The target is a NIPSNAP domain-containing protein from Deinococci, possibly a single domain of it.

Target sequence: MVVVRDVFQLHFGKTRDALALMKEGLAIEQRMGYPLSRVMVDVAGPYYTLVNESHFESLADFEASLARMGQDGDWRAWYARFVPLVREGRREIYRVVEV

The site combined a helix, two strands and neighboring loops, and was approached by an 81-residue helical minibinder.

Starting binder sequence: SPEEVRRVQEQLIAAIERYIANGGRSPSEDDIDAVLQDPENEPLLKALGESILEQGVGPTEFDVLIDRDPRRALEILRAVR

Predicted complex (target, then binder):
């Protein structure tokens, strides 16, 4: 299992707009049959941080999801509306290990 | 200045009060975003955000509360000195 976190630094004052768009993004994920992402914001640290956390059985499944979403018209329209709200972002990918 | 921060705080309180009075509906043109997204307010909102953090709520979390629990957002703003 891998965990993917997309960490977005939002432009000032864009939190409410970004969260409304994230609600739409979750609806697209549900339609496509993916488990819903977890959406989080900072309590402390850099202000206006939005984190989208997703889970996949493997890295290959994640790569396949990117290709499928990238071909989806609703997702592309959503992405075009989301990008202007983001100042910068990064992706973090973790493998779940048993301890 | 403290007076300018207080003015923005009062504008935001009034905007949230109107939002609640309008049934908590946000047709995207509500007065709240007019305050939050005005570039001239940015340094004042950052200063207000530090005071909101002293109440135990991060500024980003506060923006979430405006839609999820606007009465709680008002309580927090009214508690800021």
């Amino acid at each position: 299992m891998v965990v993917v976190r997309d960490v977005f630094q939002l432009h000032f004052g864009k939190t409410r707009d970004a969260l409304a768009l994230m609600k739409e993004g979750l609806a697209i994920e549900q339609r496509m049959g993916y488990p819903l992402s977890r959406v989080m914001v900072d309590v402390a640290g850099p202000y206006y941080t939005l984190v989208n956390e997703s889970h996949f059985e493997s890295l290959a499944d994640f790569e396949a999801s990117l290709a499928r979403m990238g071909q989806d018209g609703d997702w592309r329209a959503w992405y075009a509306r989301f990008v202007p709200l983001v100042r910068e972002g990064r992706r973090e990918i973790y493998r779940v290990v048993e301890v | 200045s403290p007076e300018e921060v207080r003015r923005v705080q009062e504008q935001l309180i009034a905007a949230i009060e109107r939002y609640i009075a309008n049934g908590g509906r946000s047709p995207s043109e509500d007065d709240i975003d007019a305050v939050l997204q005005d570039p001239e307010n940015e340094p004042l909102l950052k200063a207000l955000g530090e005071s909101i953090l002293e109440q135990g709520v991060g500024p980003t979390e506060f923006d979430v509360l405006i839609d999820r629990d606007p009465r709680r957002a008002l309580e927090i703003l009214r508690a800021v000195r």

All structures and binding outcomes here were computed, and none came from an assay. Each design made substitutions in the parent sequence, meaning the best binder up to that point, and was compared with it.

## Design 1

The p.Leu36Phe, p.Glu61Leu variant was predicted to bind about as well as the parent sequence. Leu36 in helix 2 had grazed target Phe12, Gly13 and Arg16, whereas phenylalanine brushed only Gly13. Leu61 in helix 4 lost glutamate's faint contacts with target Val41, Asp42 and Val43. Binder Asp63 gained a hydrogen bond to target Thr15, but binder Gln37 lost its contacts. Neither substitution was kept.

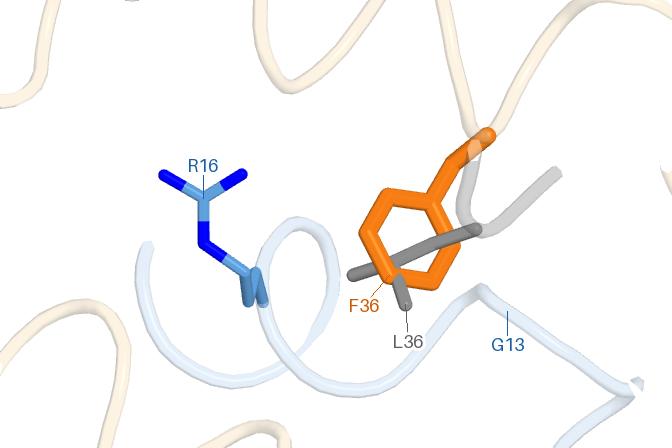
Position 36 in p.Leu36Phe beside target Gly13 and Arg16, with the old side chain gray, the new orange and target residues blue. Throughout, dashed lines are the polar contacts of just the one model drawn; a bond that most other predictions lack is treated as absent in the text.

## Design 2

If tested, p.Gln37Phe with p.Pro43Glu would be expected to trail the parent sequence. Gln37 in helix 2 had hydrogen-bonded to the target's Gly13 backbone and Asp17, which a phenyl ring cannot do. Binder Pro43 had made no steady contact. The complex could not be modelled confidently, and both were dropped.

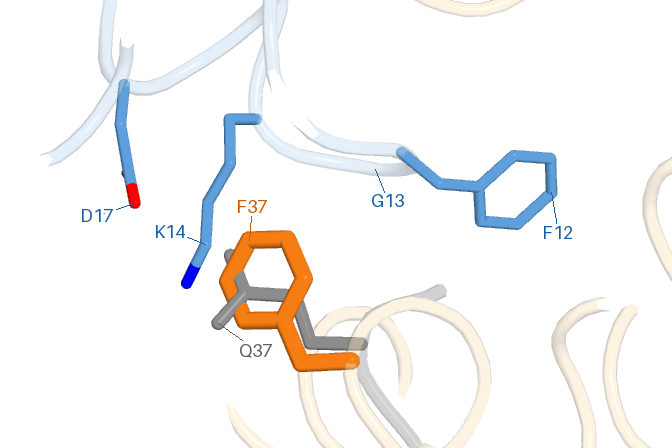
The p.Gln37Phe substitution near target Phe12, Gly13, Lys14 and Asp17.

## Design 3

The p.Leu53Phe, p.Pro59Leu mutant looked like an improvement in the predictions. Leu53 in helix 3 had only skimmed target Val43 and Tyr47, while phenylalanine packed against Val43 and Ala44. Leu59 in helix 4 rested on target Tyr47 as proline had, and binder Lys46 joined it there. Fuller nonpolar coverage may explain the gain, though neither substitution was isolated. Both entered the parent sequence.

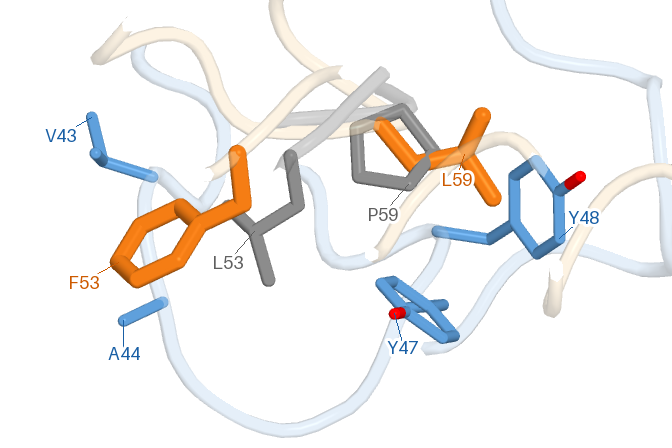
The p.Pro59Leu and p.Leu53Phe substitutions with target Val43, Ala44, Tyr47 and Tyr48.

## Design 4

In the p.Gln37Phe, p.Asp63Leu variant, the predicted interaction was greatly weakened, with no reliable pose. Gln37 had been hydrogen-bonding to target Gly13, Lys14 and Asp17, and Asp63 in helix 4 had lain against target Thr15. Two hydrophobic replacements probably suited this polar stretch poorly. Both were discarded.

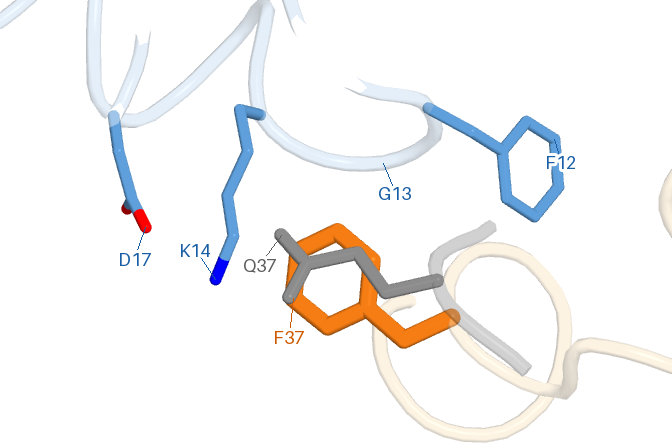
The p.Gln37Phe substitution beside target Phe12, Gly13, Lys14 and Asp17.

## Design 5

With p.Glu42Gln and p.Thr60Ile, the modelled complex weakened sharply and its arrangement became uncertain. Binder Glu42 in helix 3 had leaned on target Phe12. Thr60 in helix 4 had nestled among target Thr15, Val41, Asp42 and Tyr48, hydrogen-bonding to Asp42 and the Tyr48 backbone. Isoleucine lacks the hydroxyl, a plausible but unisolated cause. Neither was retained.

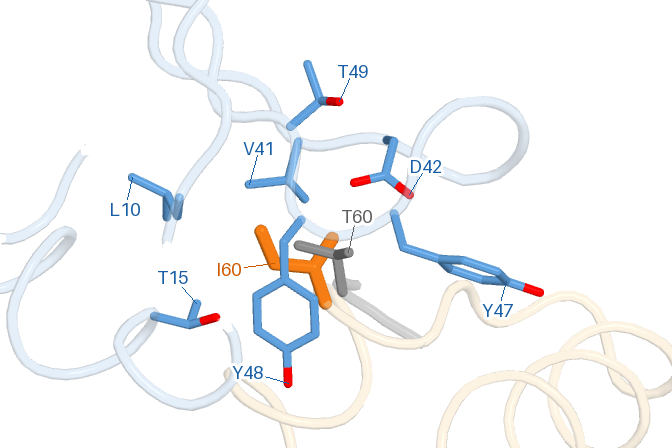
The p.Thr60Ile substitution among target residues including Thr15, Val41, Asp42 and Tyr48.

## Design 6

Introducing p.Glu61Val decreased the binder's predicted affinity, and it was not kept. Glu61 had only grazed target Val41, Asp42 and Val43, and the valine variant could not be placed confidently. Such faint contacts did not explain the decline.

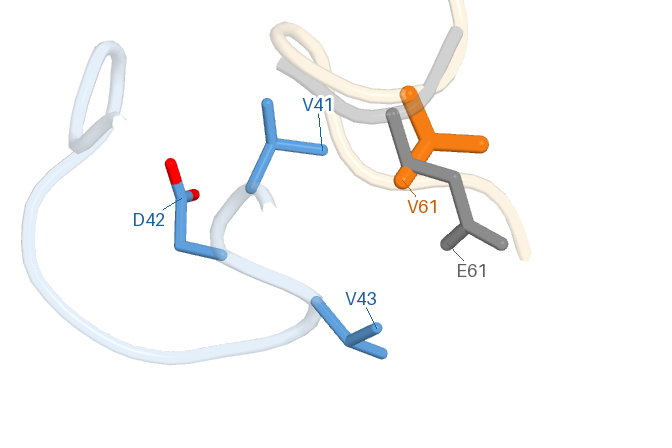
The p.Glu61Val substitution near target Val41, Asp42 and Val43.

## Design 7

The p.Glu42Ile, p.Leu59Asn variant behaved computationally as a severely compromised binder, without a dependable pose. Binder Glu42 and Leu59 had covered target Phe12 and Tyr47, respectively. A polar asparagine may have been a poor partner for the tyrosine ring, though isoleucine could also have contributed. Both were dropped.

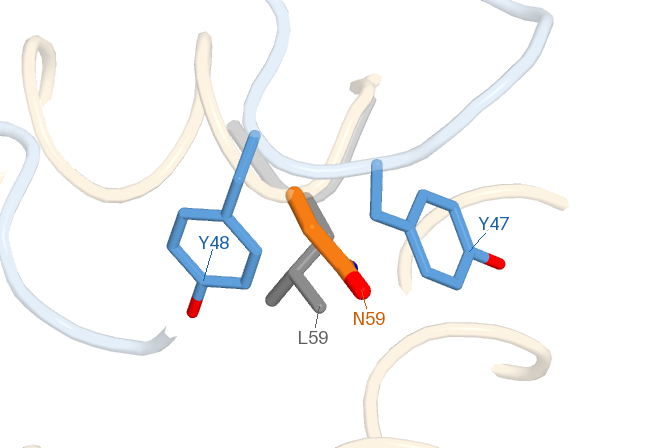
The p.Leu59Asn substitution beside target Tyr47 and Tyr48.

## Design 8

If tested, p.Gln37Ala should come out behind the parent sequence, according to the prediction. Alanine cannot supply glutamine's side-chain hydrogen bonds at the target's Gly13, Lys14 and Asp17, and no trustworthy pose emerged. This single substitution suggested that the amide mattered, and Gln37 stayed.

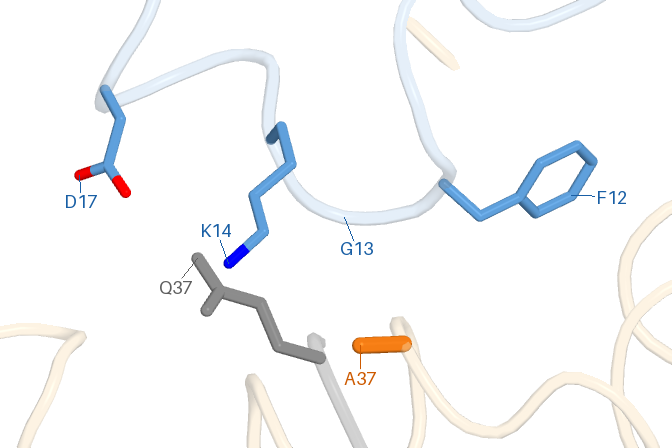
The p.Gln37Ala substitution with target Phe12, Gly13, Lys14 and Asp17.

## Design 9

The p.Tyr19Leu, p.Glu61Arg mutant looked like a wash in the predictions. Binder position 19 in helix 1 lost a glancing contact with target Arg16, while Arg61 settled against target Val41. Elsewhere, gains at target Phe12, Gly13 and Tyr47 accompanied losses at Arg16 and Asp17, perhaps cancelling out. The parent sequence stood.

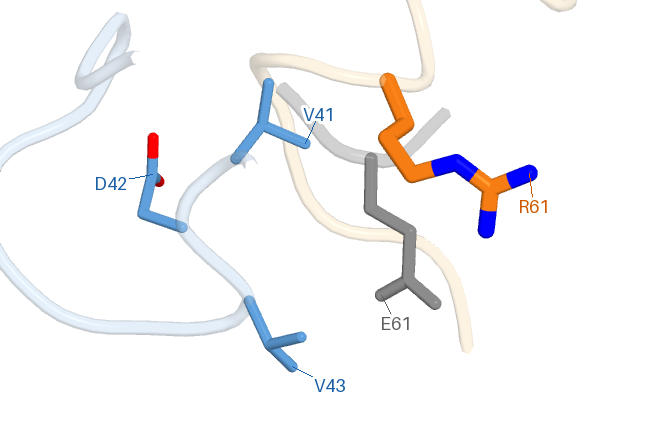
The p.Glu61Arg substitution near target Val41, Asp42 and Val43.

## Design 10

In the p.Phe53Val variant, the computed interaction was weakened and the pose was uncertain. Phenylalanine had covered target Val43 and Ala44. Valine may have been too short to reach them, and its branching also suits helices poorly. It was not adopted.

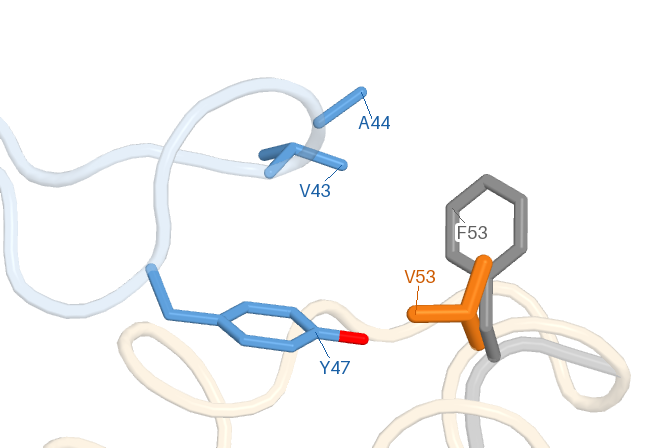
The p.Phe53Val substitution beside target Val43, Ala44 and Tyr47.

## Design 11

With p.Gly24Val, p.Phe53Leu and p.Val80Ala together, the modelled complex strengthened. Binder loop positions 24 and 80 made no steady target contact before or after. The restored Leu53 packed against target Val43 but not Ala44. The contacts did not explain the gain, though an aromatic ring was evidently dispensable here. All three were carried forward.

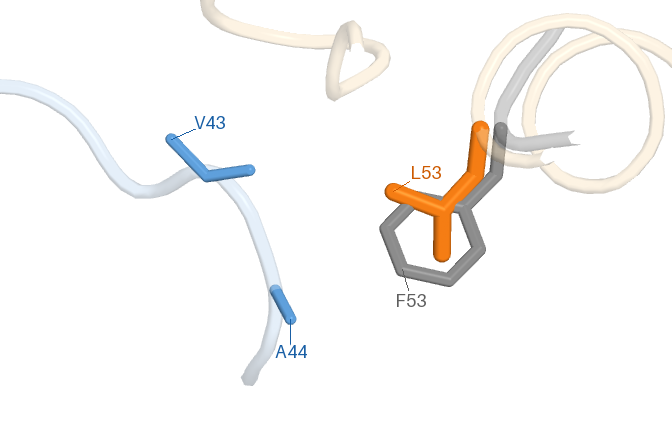
The p.Phe53Leu substitution with target Val43 and Ala44.

## Design 12

Introducing p.Glu50Phe and p.Glu61Arg greatly decreased predicted affinity and left no convincing pose. Glu50 in helix 3 had hydrogen-bonded to target Tyr47, whereas Glu61 had been marginal. Since Arg61 was tolerated in design 9, losing the hydrogen bond was the likelier cause. Neither was kept.

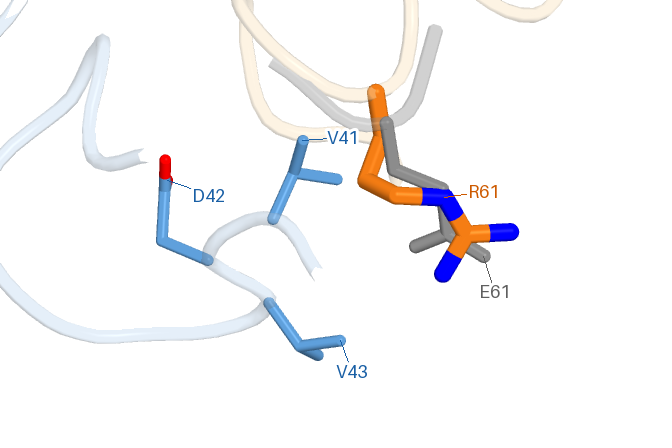
The p.Glu61Arg substitution beside target Val41, Asp42 and Val43.

## Design 13

The p.Asp30Glu, p.Glu42Gly, p.Leu59Met variant was predicted to be a much poorer binder, with no secure placement. Asp30 in helix 2 had formed a salt bridge with target Arg16, while binder Glu42 and Leu59 had covered target Phe12 and Tyr47. Glycine removes a packing side chain and can loosen a helix, but the three effects could not be separated. All were dropped.

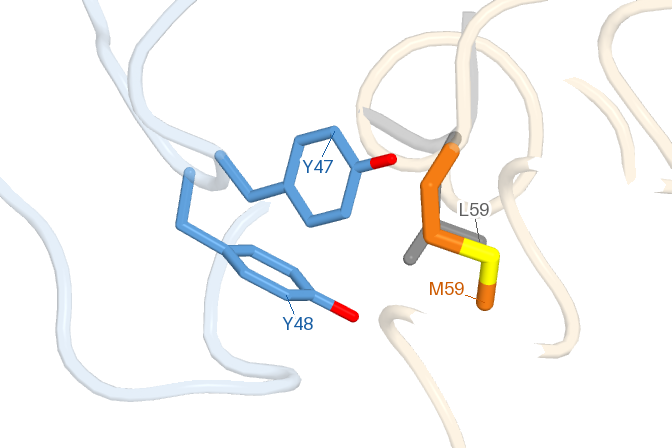
The p.Leu59Met substitution near target Tyr47 and Tyr48.

## Design 14

If tested, p.Leu59Gly would be expected to fall behind the parent sequence. Packing on target Tyr47 gave way to a backbone hydrogen bond with target Val43, and binder Thr60 and Glu61 formed others with target Asp42. Binder Gln37 lost its hold on target Lys14. The new bonds apparently did not repay these losses, so Leu59 stayed.

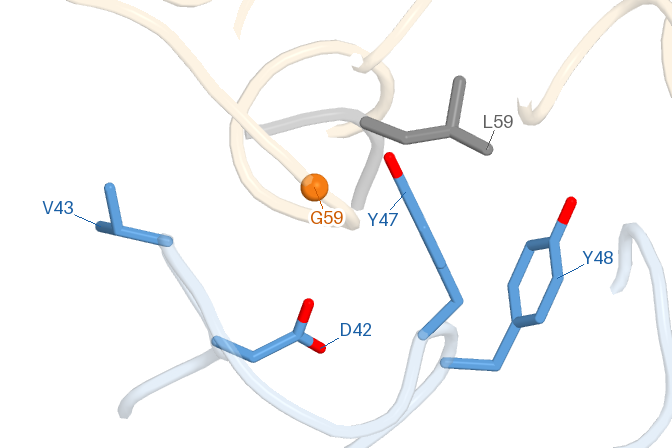
The p.Leu59Gly substitution with target Asp42, Val43, Tyr47 and Tyr48.

## Design 15

The p.Asp67Gly mutant looked like an improvement in the calculations. Asp67 in helix 4 had formed a salt bridge with target Arg16, and glycine made no steady contact. Elsewhere, binder Leu36, Lys46 and Gly49 engaged target Gly13, Phe12 and Tyr47, respectively. Binder Asp33 no longer sat near the like-charged target Asp17, while binder Ile32 and Val64 lost packing on target Arg16 and Val41. A small repositioning may have outweighed the salt bridge. Gly67 joined the parent sequence.

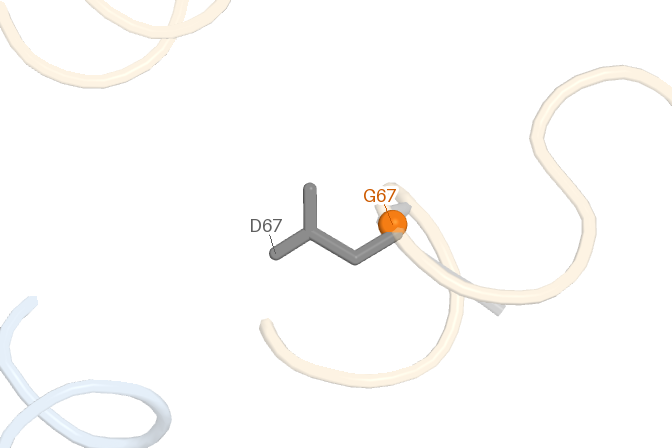
The p.Asp67Gly substitution, with the old binder superimposed on the new pose and no target residue close enough to draw.

## Design 16

In the p.Leu45Met, p.Leu59Ala variant, the predicted interaction was much weakened and could not be modelled reliably. Leu45 in helix 3 had packed against target Phe12, and Leu59 against target Tyr47 and Tyr48. Alanine probably covered too little of the tyrosines, though methionine may have shared responsibility. Both were discarded.

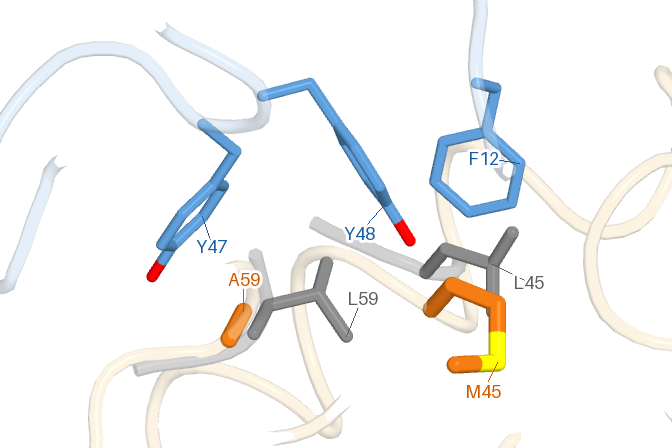
The p.Leu59Ala and p.Leu45Met substitutions with target Phe12, Tyr47 and Tyr48.

## Design 17

With p.Glu29Ala and p.Glu61Val, the computed complex strengthened. Position 29 in helix 2 gave up a faint contact with target Arg16. Val61 packed against target Val43, which glutamate had only brushed, and binder Thr60 gained packing on target Asp42. Valine alone had fared worse in design 6, so any benefit from it seemed to depend on Ala29 or the intervening substitutions. Both were carried forward.

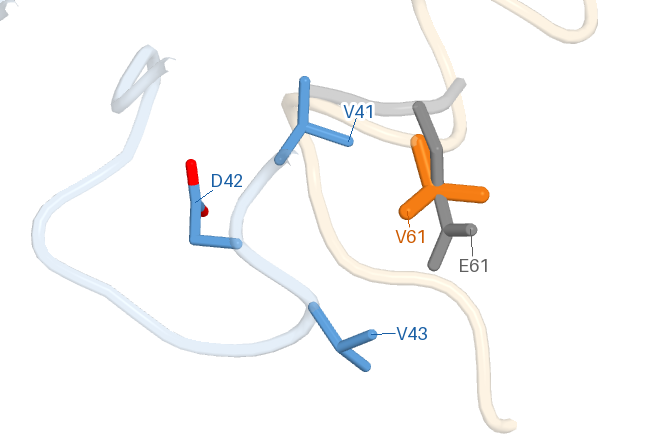
The p.Glu61Val substitution beside target Val41, Asp42 and Val43.

## Design 18

Introducing p.Gln37Trp, p.Lys46Ala and p.Leu59Tyr sharply decreased predicted affinity, leaving the pose unresolved. Gln37 had hydrogen-bonded to target Gly13 and Lys14, Lys46 in helix 3 had rested on target Phe12, and Leu59 had contacted target Phe12, Tyr47 and Tyr48. The larger rings may have crowded these sites while alanine removed packing. None was kept.

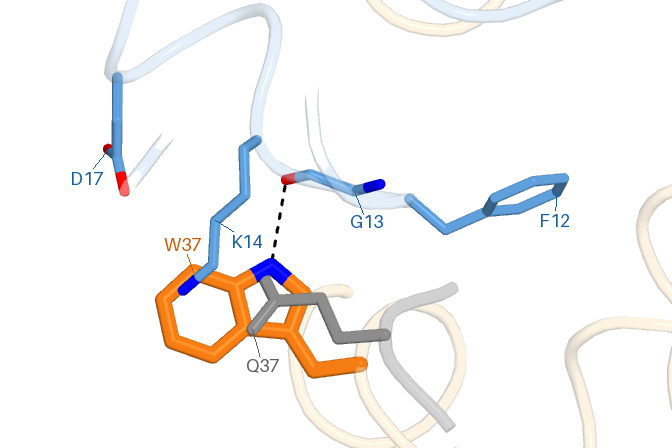
The p.Gln37Trp substitution near target Phe12, Gly13, Lys14 and Asp17.

## Overall result

Design 17 was the best, with a confidently modelled interface and far better predicted binding than the starting sequence. It carried p.Gly24Val, p.Glu29Ala, p.Pro59Leu, p.Glu61Val, p.Asp67Gly and p.Val80Ala.

Final binder sequence: SPEEVRRVQEQLIAAIERYIANGVRSPSADDIDAVLQDPENEPLLKALGESILEQGVGLTVFDVLIGRDPRRALEILRAAR

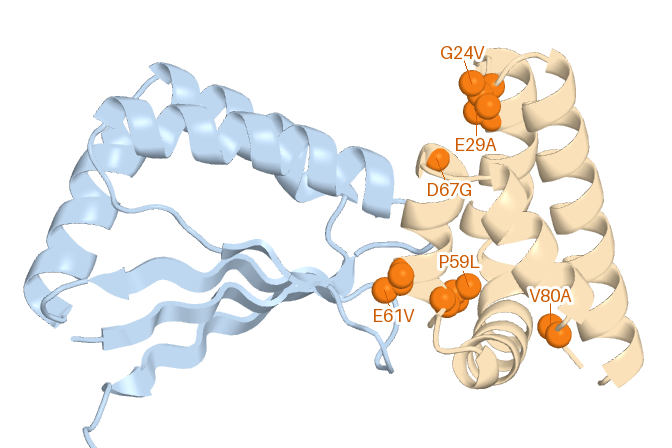
The final complex, with the target pale blue, the binder pale orange and side chains differing from the start as orange spheres.

The predictions favored nonpolar cover for the target's rings and aliphatic side chains. Binder Leu59 lay against target Phe12, Tyr47 and Tyr48, while binder Glu42, Leu45 and Lys46 also covered Phe12. Leucine or phenylalanine at binder position 53 covered target Val43 and Ala44. Binder Val61, whose value depended on context, met target Val43, and binder Val64 met target Leu19.

They also favored keeping particular polar groups: the Gln37 amide for target Gly13 and Lys14, the Thr60 hydroxyl for target Asp42 and the Tyr48 backbone, and the Glu50 carboxylate for target Tyr47. Binder Asp33 and Asp63 paired with target Arg16, while glycine was preferred to another acid at binder position 67.

The clearest things to avoid, each predicted to weaken binding on its own, were alanine at binder position 37, valine at 53 and glycine at 59. The predictions also disfavored aromatics at 37, hydrophobic replacements at 50, 60 and 63, and changes at 42, although that evidence came only from combined substitutions.